# Shaping a nanobody against a VOC domain-containing protein

The surface this nanobody covers is made mostly of loops, where aromatic rings and prolines lie beside charged and polar side chains. It belongs to the target, a VOC domain-containing protein from Actinomycetes.

Target sequence: MTVHARLTTITIDCAAPKVLAQFYRDLTGWEITHSDADSAGVGDGPIQLAFQRIDGYESLRWPEDRAHAHLDLAVADVDAATERLLSLGATKPPFQPGQEEWTVLLDPEGHPFCIAKA

Starting nanobody: QVQLQESGGGLVQPGGSLRLSCAASGFTFSSYIMSWVRQAPGEGREWVSSINGDGRKTYYADSVKGRFTIARDNVKNTLYLLMDSLKSDDTAVYYCARFDKKGVTMLSWGQGTQVTVSS

Predicted complex (target, then binder):
Amino acid sequence: MTVHARLTTITIDCAAPKVLAQFYRDLTGWEITHSDADSAGVGDGPIQLAFQRIDGYESLRWPEDRAHAHLDLAVADVDAATERLLSLGATKPPFQPGQEEWTVLLDPEGHPFCIAKA
Amino acid sequence: QVQLQESGGGLVQPGGSLRLSCAASGFTFSSYIMSWVRQAPGEGREWVSSINGDGRKTYYADSVKGRFTIARDNVKNTLYLLMDSLKSDDTAVYYCARFDKKGVTMLSWGQGTQVTVSS
Repeated sequence: MTVHARLTTITIDCAAPKVLAQFYRDLTGWEITHSDADSAGVGDGPIQLAFQRIDGYESLRWPEDRAHAHLDLAVADVDAATERLLSLGATKPPFQPGQEEWTVLLDPEGHPFCIAKA
Repeated sequence: QVQLQESGGGLVQPGGSLRLSCAASGFTFSSYIMSWVRQAPGEGREWVSSINGDGRKTYYADSVKGRFTIARDNVKNTLYLLMDSLKSDDTAVYYCARFDKKGVTMLSWGQGTQVTVSS
């Protein structure tokens, strides 16, 4: 018997919730759902990305450190999105296993996420 | 069960060369991106190089580009790292690592082989 849970929020631990909320707002076009020193988020109605401040948070080093989860996002144009995201504080690591199909980027705190053409 | 077994490390003088090998079993070797990662004493791990499943795309950290060559033999299920022009900063334990098929997550790694570049 299936439980039939509904996903509502993904929470990402971080050092600076407002910085990440602004970054992902600019990436997704979603609206800010809340914003304070300890927590911030963006949402499209059904789904929210929330950013929770953790005292002493240490940035992840990809690919050296194992990431337990990452976001995959679809964009209209990967090259244009990459250029824009770099100007917003993303980093593009030299290891690009997706080649021409998708691009791995790091957010301002080093969380890996992937973009691919919709 | 997945197994990765590194070999070929040793003591070498600066400017010397070594070839590392990694014997792989327990998975379809040619379907996975394979990598070398190293760790010097008292330091965090450092990604060195990666190669895609068919061997046609290779990637290198800036610190080793031009000196190291990654290769794979999908018939023998073996990953290689040819290291030339070795420096003291290359002293580390070198690990063979398997990434997931998408290449985002490191799934497993071996026990490592020691490379020591004596000054």

All structures and binding effects here are computed estimates that experiments would need to confirm. Residues are numbered sequentially along each chain, not by an antibody scheme. Each round mutates the parent sequence, the best nanobody so far, in its binding loops (CDRs).

## Round 1: serine 50 to arginine, serine 108 to asparagine

Problem: How is this double mutant predicted to fare against the parent sequence?

Solution: It fares worse. Ser50 in CDR2 rests against the target's Phe95, while Ser108 in CDR3 only grazes the target's Arg66. The variant cannot be placed reliably, and this round alone cannot separate the two mutations.

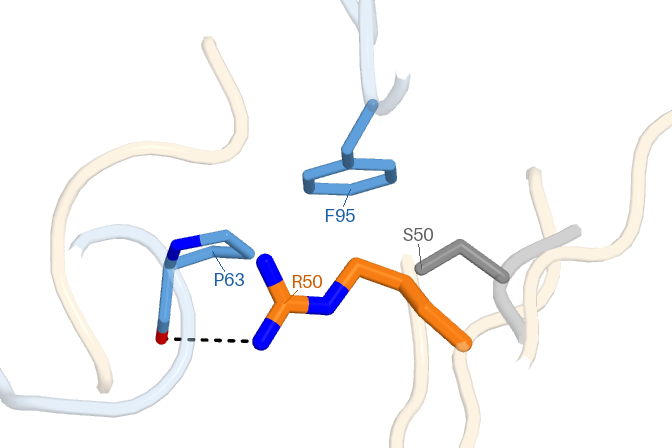
Serine 50 to arginine near target Pro63 and Phe95, with the old side chain gray, the new one orange and target residues blue. Only one of the repeated predictions is pictured each time, with dashes for its possible hydrogen bonds; the text goes by what most predictions agree on, which may be fewer bonds.

## Round 2: methionine 106 to arginine

Problem: Is arginine at this CDR3 position good or bad news for binding?

Solution: Bad news: predicted binding suffers. Met106 makes a backbone hydrogen bond to the target's Arg66. The variant has no dependable pose, perhaps because it brings two positive charges together.

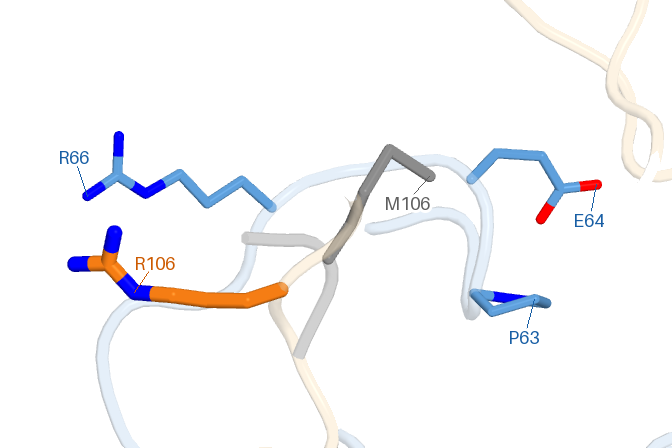
Methionine 106 to arginine, with target Pro63, Glu64 and Arg66.

## Round 3: serine 50 to glycine

Problem: For predicted binding, is glycine an upgrade or a downgrade?

Solution: Neither; it is a sideways move. Without a side chain, position 50 hardly reaches target Phe95, and binder Val104 also leaves target Trp102. New contacts may compensate: binder Tyr59 meets target Pro97, and binder Lys102 forms a backbone hydrogen bond to that same tryptophan.

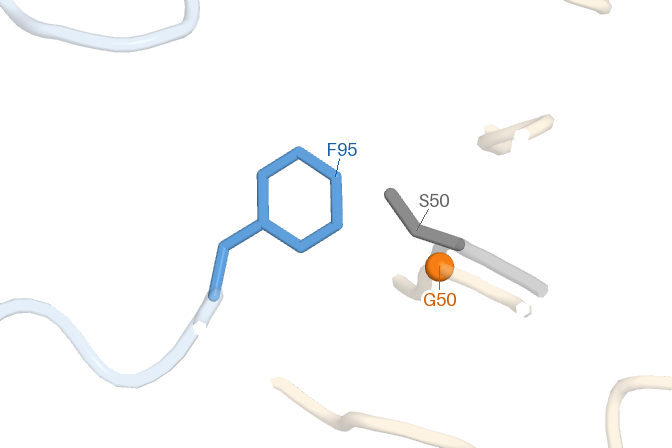
Serine 50 to glycine, beside target Phe95.

## Round 4: threonine 105 to arginine

Problem: Would this variant be preferred over the parent sequence?

Solution: No, the parent sequence is predicted to bind better. Thr105 in CDR3 lightly brushes the target's Arg66 and Ala67. No trustworthy arrangement emerges for the variant; a long, positive side chain may be unwelcome beside the target's arginine.

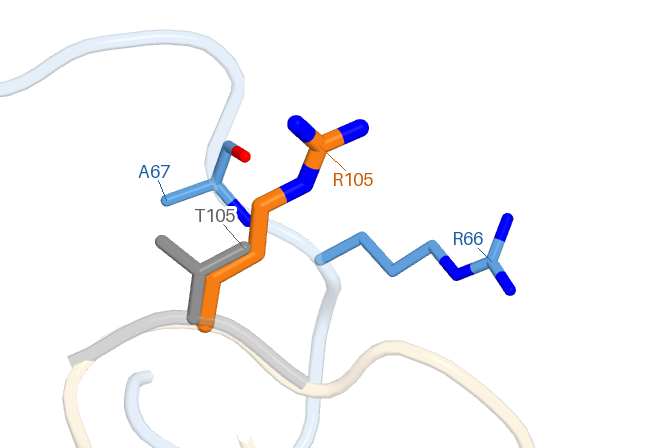
Threonine 105 to arginine, with target Arg66 and Ala67.

## Round 5: serine 50 to threonine

Problem: Would threonine make a stronger or a weaker candidate?

Solution: Weaker, by prediction. Threonine keeps serine's hydroxyl and adds a methyl group at a position facing target Phe95. The variant's placement is uncertain, so contacts do not explain the loss.

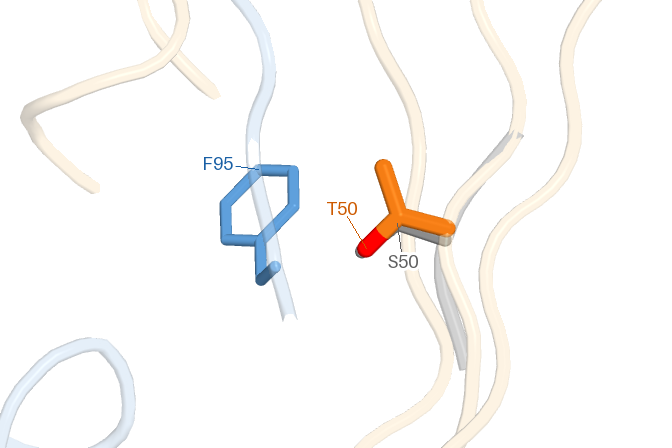
Serine 50 to threonine, beside target Phe95.

## Round 6: arginine 56 to serine

Problem: How is this CDR2 variant expected to compare with the parent sequence?

Solution: It fares about equally. Neither residue keeps a lasting contact with the target, which probably explains why removing the charge matters little.

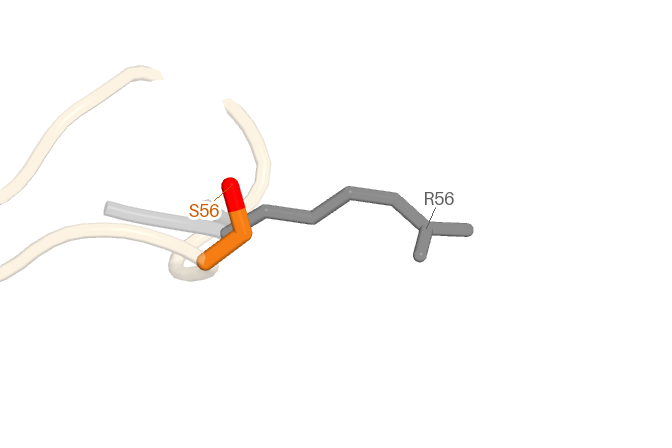
Arginine 56 to serine, with no target residue close enough to draw.

## Round 7: serine 50 to arginine

Problem: On its own, is this mutation good or bad news?

Solution: Bad news: computed binding falls, even with binder Ser108 intact. Serine's contact with target Phe95 gives way to an unresolved pose. Burying a charge against that nonpolar ring may be costly.

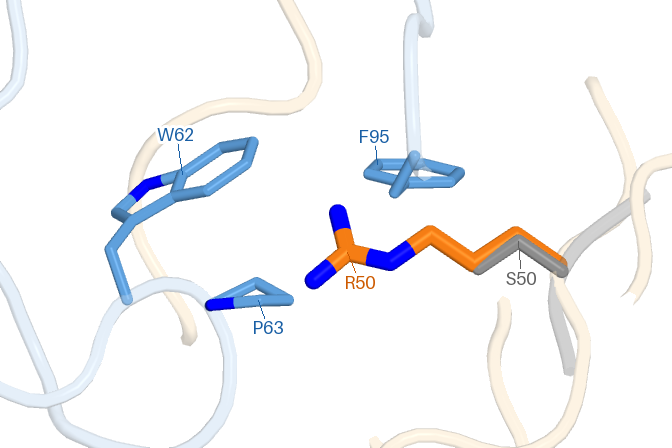
Serine 50 to arginine, with target Trp62, Pro63 and Phe95.

## Round 8: serine 50 to isoleucine

Problem: Is isoleucine an upgrade or a downgrade?

Solution: Neither, in the prediction. Like serine, it lies against target Phe95. Binder Met106 gains packing with target Pro63, while binder Trp47 and Tyr59 lose theirs with target Phe95 and Gln96, respectively. Since isoleucine is tolerated and the smaller threonine is not, size alone cannot explain this position.

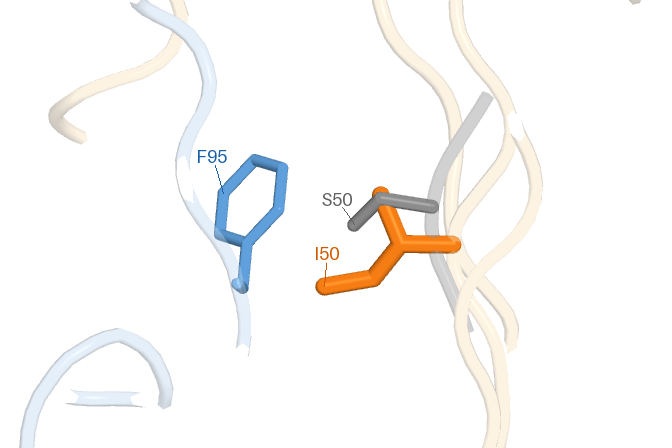
Serine 50 to isoleucine, beside target Phe95.

## Round 9: phenylalanine 99 to isoleucine, leucine 107 to glutamate

Problem: Would this CDR3 pair be preferred over the parent sequence?

Solution: No; neither design is predicted to bind better. Ile99 keeps target Phe95 but loses Pro63, and Glu107 lacks leucine's backbone hydrogen bond to target Arg66. Binder Lys102 and Trp109 also lose contacts. Possibly offsetting this, binder Thr105 and Met106 settle against target Arg66 and Pro63, respectively.

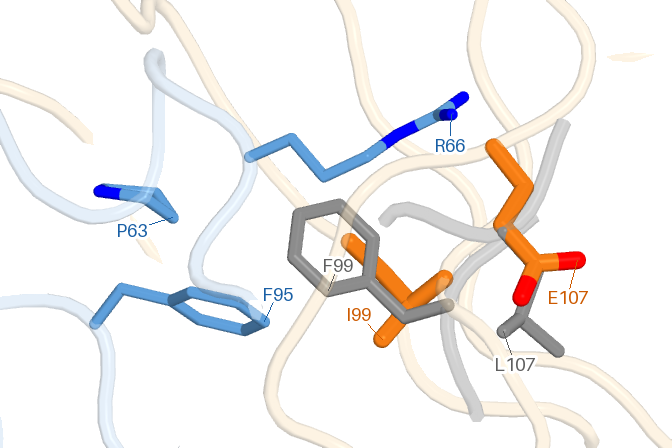
Phenylalanine 99 to isoleucine and leucine 107 to glutamate, with target Pro63, Arg66 and Phe95.

## Round 10: tyrosine 59 to valine

Problem: Would valine make a stronger or a weaker candidate?

Solution: Weaker, the prediction suggests. Tyr59 in CDR2 lies against the target's Phe95 and Gln96 and hydrogen-bonds to the latter's backbone. The variant finds no convincing fit, plausibly because valine has neither the ring's reach nor its hydroxyl.

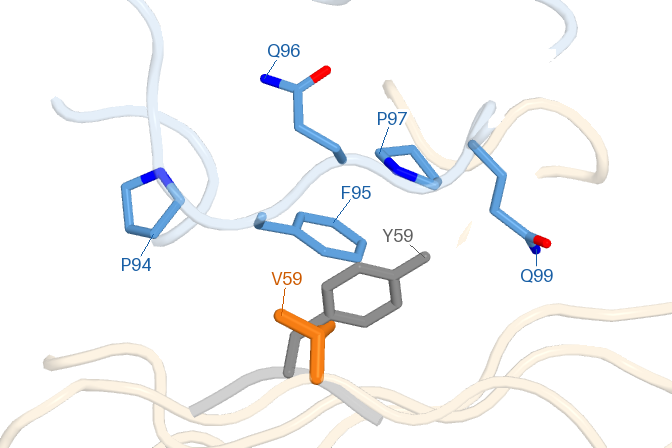
Tyrosine 59 to valine, with target Phe95, Gln96 and their neighbors.

## Round 11: asparagine 52 to glutamine

Problem: How is this CDR2 variant predicted to fare against the parent sequence?

Solution: It fares better and becomes the parent sequence. Asn52 only skims target Gln99, whereas Gln52 rests against it and hydrogen-bonds to the backbone of target Pro97. An extra methylene apparently brings the amide within reach. Binder Lys57 also gains a salt bridge with target Glu100.

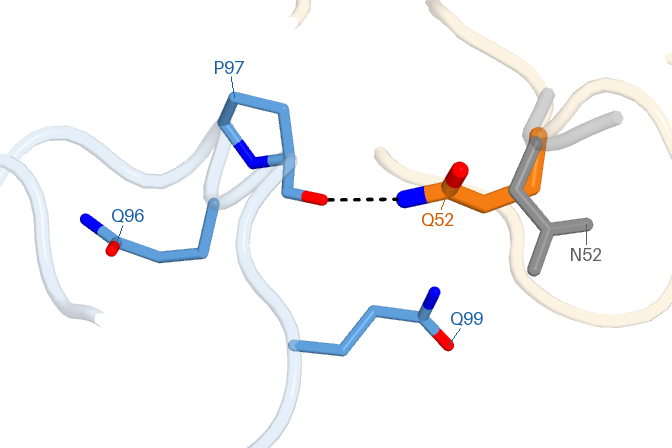
Asparagine 52 to glutamine, with target Gln96, Pro97 and Gln99.

## Round 12: tyrosine 59 to leucine, methionine 106 to isoleucine

Problem: Is this pair good or bad news for binding?

Solution: Bad news: predicted binding suffers greatly. The original residues hydrogen-bond to separate target loops, at Gln96 and Arg66, and the variant has no reliable placement. Leucine lacks tyrosine's ring and hydroxyl, and isoleucine branches close to the backbone. Either change, or both, could be responsible.

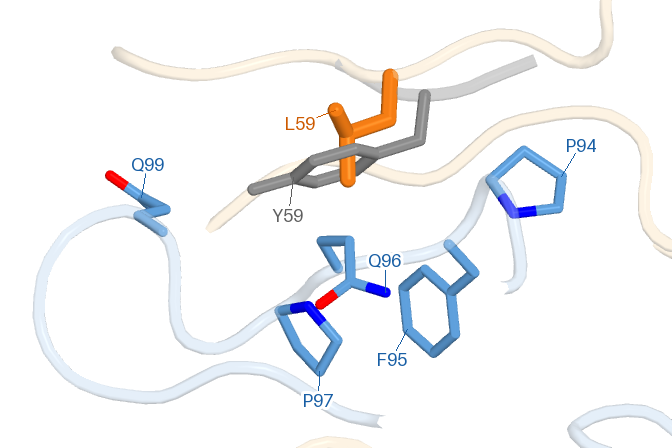
Tyrosine 59 to leucine, with target Phe95, Gln96 and their neighbors.

## Round 13: glycine 103 to aspartate

Problem: Is aspartate in CDR3 an upgrade or a downgrade?

Solution: A predicted upgrade, and it is carried forward. Gly103 grazes target Trp62, Phe95 and Pro97, while Asp103 merely brushes target His70.

The benefit may be indirect, since replacing flexible glycine can reshape a loop. Binder Phe99 trades target Pro63 for Trp62 and Pro97, and binder Lys101 also reaches that Pro97. Meanwhile, binder Lys57 loses its packing with target Gln99, and binder Met106 its backbone hydrogen bond to target Arg66.

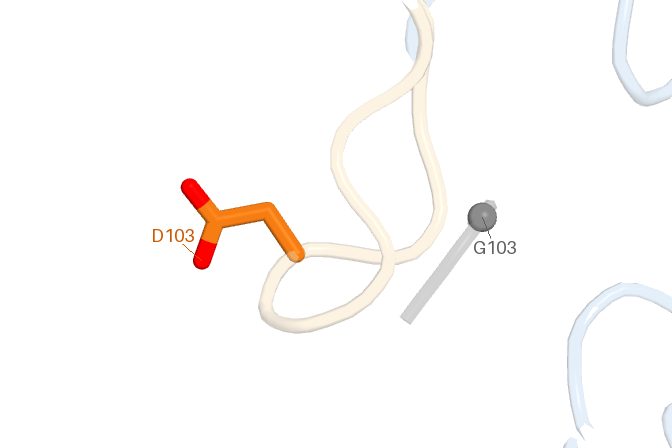
Glycine 103 to aspartate, with the old binder laid onto the new pose and no target residue close enough to draw.

## Round 14: phenylalanine 99 to methionine

Problem: Would this variant be preferred over the parent sequence?

Solution: No, the parent sequence is predicted to bind far better. Phe99 now spans the target's Trp62, Phe95 and Pro97. Methionine retains only Phe95, and binder Lys101 also loses target Pro97. A flexible chain seems a poor substitute for a flat ring among these target rings.

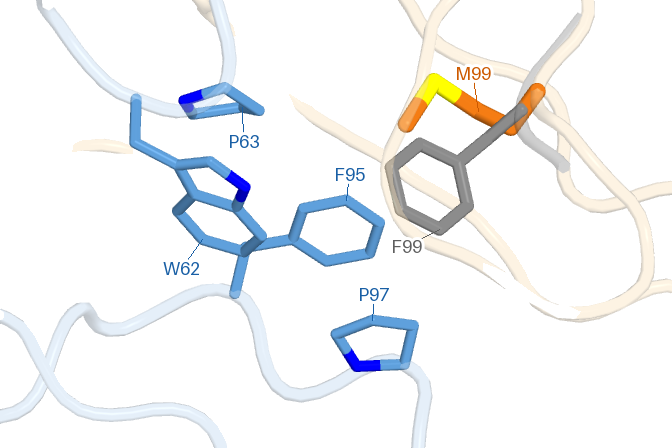
Phenylalanine 99 to methionine, with target Trp62, Pro63, Phe95 and Pro97.

## Round 15: methionine 106 to glycine

Problem: Would glycine make a stronger or a weaker candidate?

Solution: Far weaker, as modelled. In this parent sequence, Met106 leans on target Pro63, while Gly106 makes only glancing contact with target Arg66. Removing the side chain probably costs nonpolar packing and may loosen CDR3.

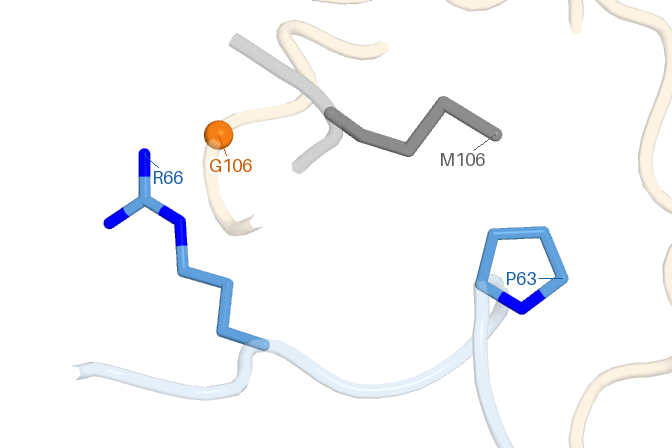
Methionine 106 to glycine, with target Pro63 and Arg66.

## Round 16: glycine 53 to serine, threonine 105 to serine

Problem: How is this pair expected to compare with the parent sequence?

Solution: It fares better, and both mutations are kept. Position 53 in CDR2 has no persistent target contact before or after. Thr105 only skims target Asp65, Arg66 and Ala67, whereas Ser105 nestles against that arginine. Losing a methyl group may allow a closer approach, but neither mutation can be credited alone.

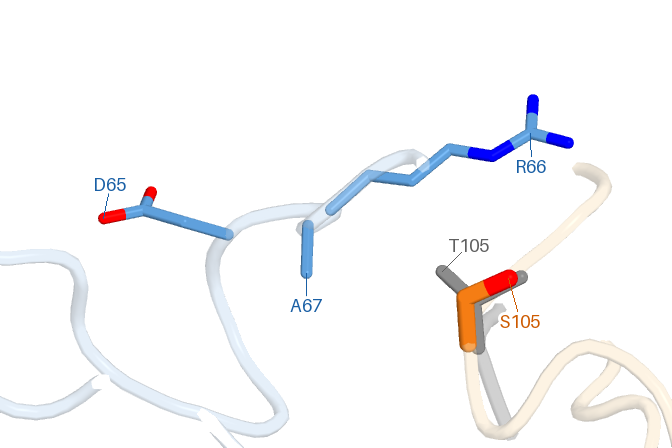
Threonine 105 to serine, with target Asp65, Arg66 and Ala67.

## Round 17: phenylalanine 99 to aspartate

Problem: Is aspartate here good or bad news for binding?

Solution: Bad news: predicted binding drops sharply, and no credible pose emerges. A short, charged side chain is probably ill suited to the nonpolar site that Phe99 fills among target Trp62, Phe95 and Pro97.

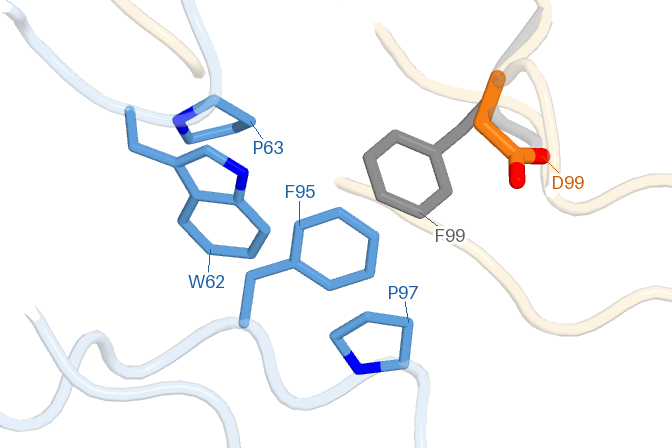
Phenylalanine 99 to aspartate, with the variant laid onto the earlier design's pose beside target Trp62, Pro63, Phe95 and Pro97.

## What this target wants from a binder

The best design comes from round 16 and is predicted to be far better than the start. It combines asparagine 52 to glutamine, glycine 53 to serine, glycine 103 to aspartate and threonine 105 to serine.

Final nanobody: QVQLQESGGGLVQPGGSLRLSCAASGFTFSSYIMSWVRQAPGEGREWVSSIQSDGRKTYYADSVKGRFTIARDNVKNTLYLLMDSLKSDDTAVYYCARFDKKDVSMLSWGQGTQVTVSS

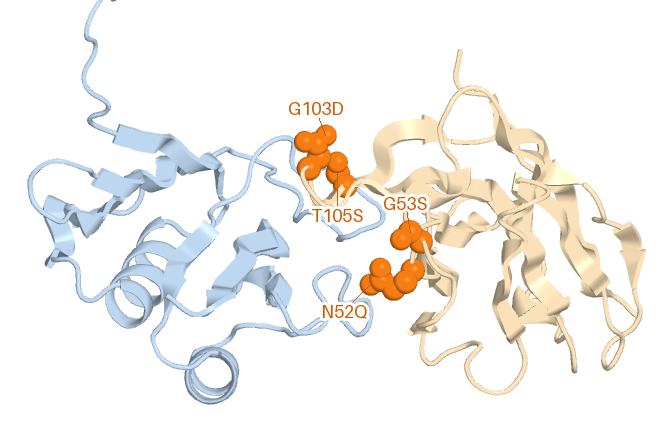
The final complex, with the target pale blue, the binder pale orange and side chains that differ from the start as orange spheres.

The predictions favor aromatic and nonpolar cover for the target's Trp62, Pro63, Phe95 and Pro97, supplied by binder Ile33, Trp47, Tyr59, Phe99 and Met106. Binder Val104 extends that cover to target His70, Trp102 and Cys114. They also favor side chains that reach the target's backbone with hydrogen bonds, as binder Gln52 and Tyr59 do, along with aspartate at 103 and the paired serines at 53 and 105.

In the binder, the predictions argue against arginine at 50, 105 or 106, threonine at 50, an aliphatic replacement for Tyr59, and glycine at 106. At 99 they strongly favor phenylalanine over methionine or aspartate, although isoleucine is tolerated alongside Glu107 in the starting design.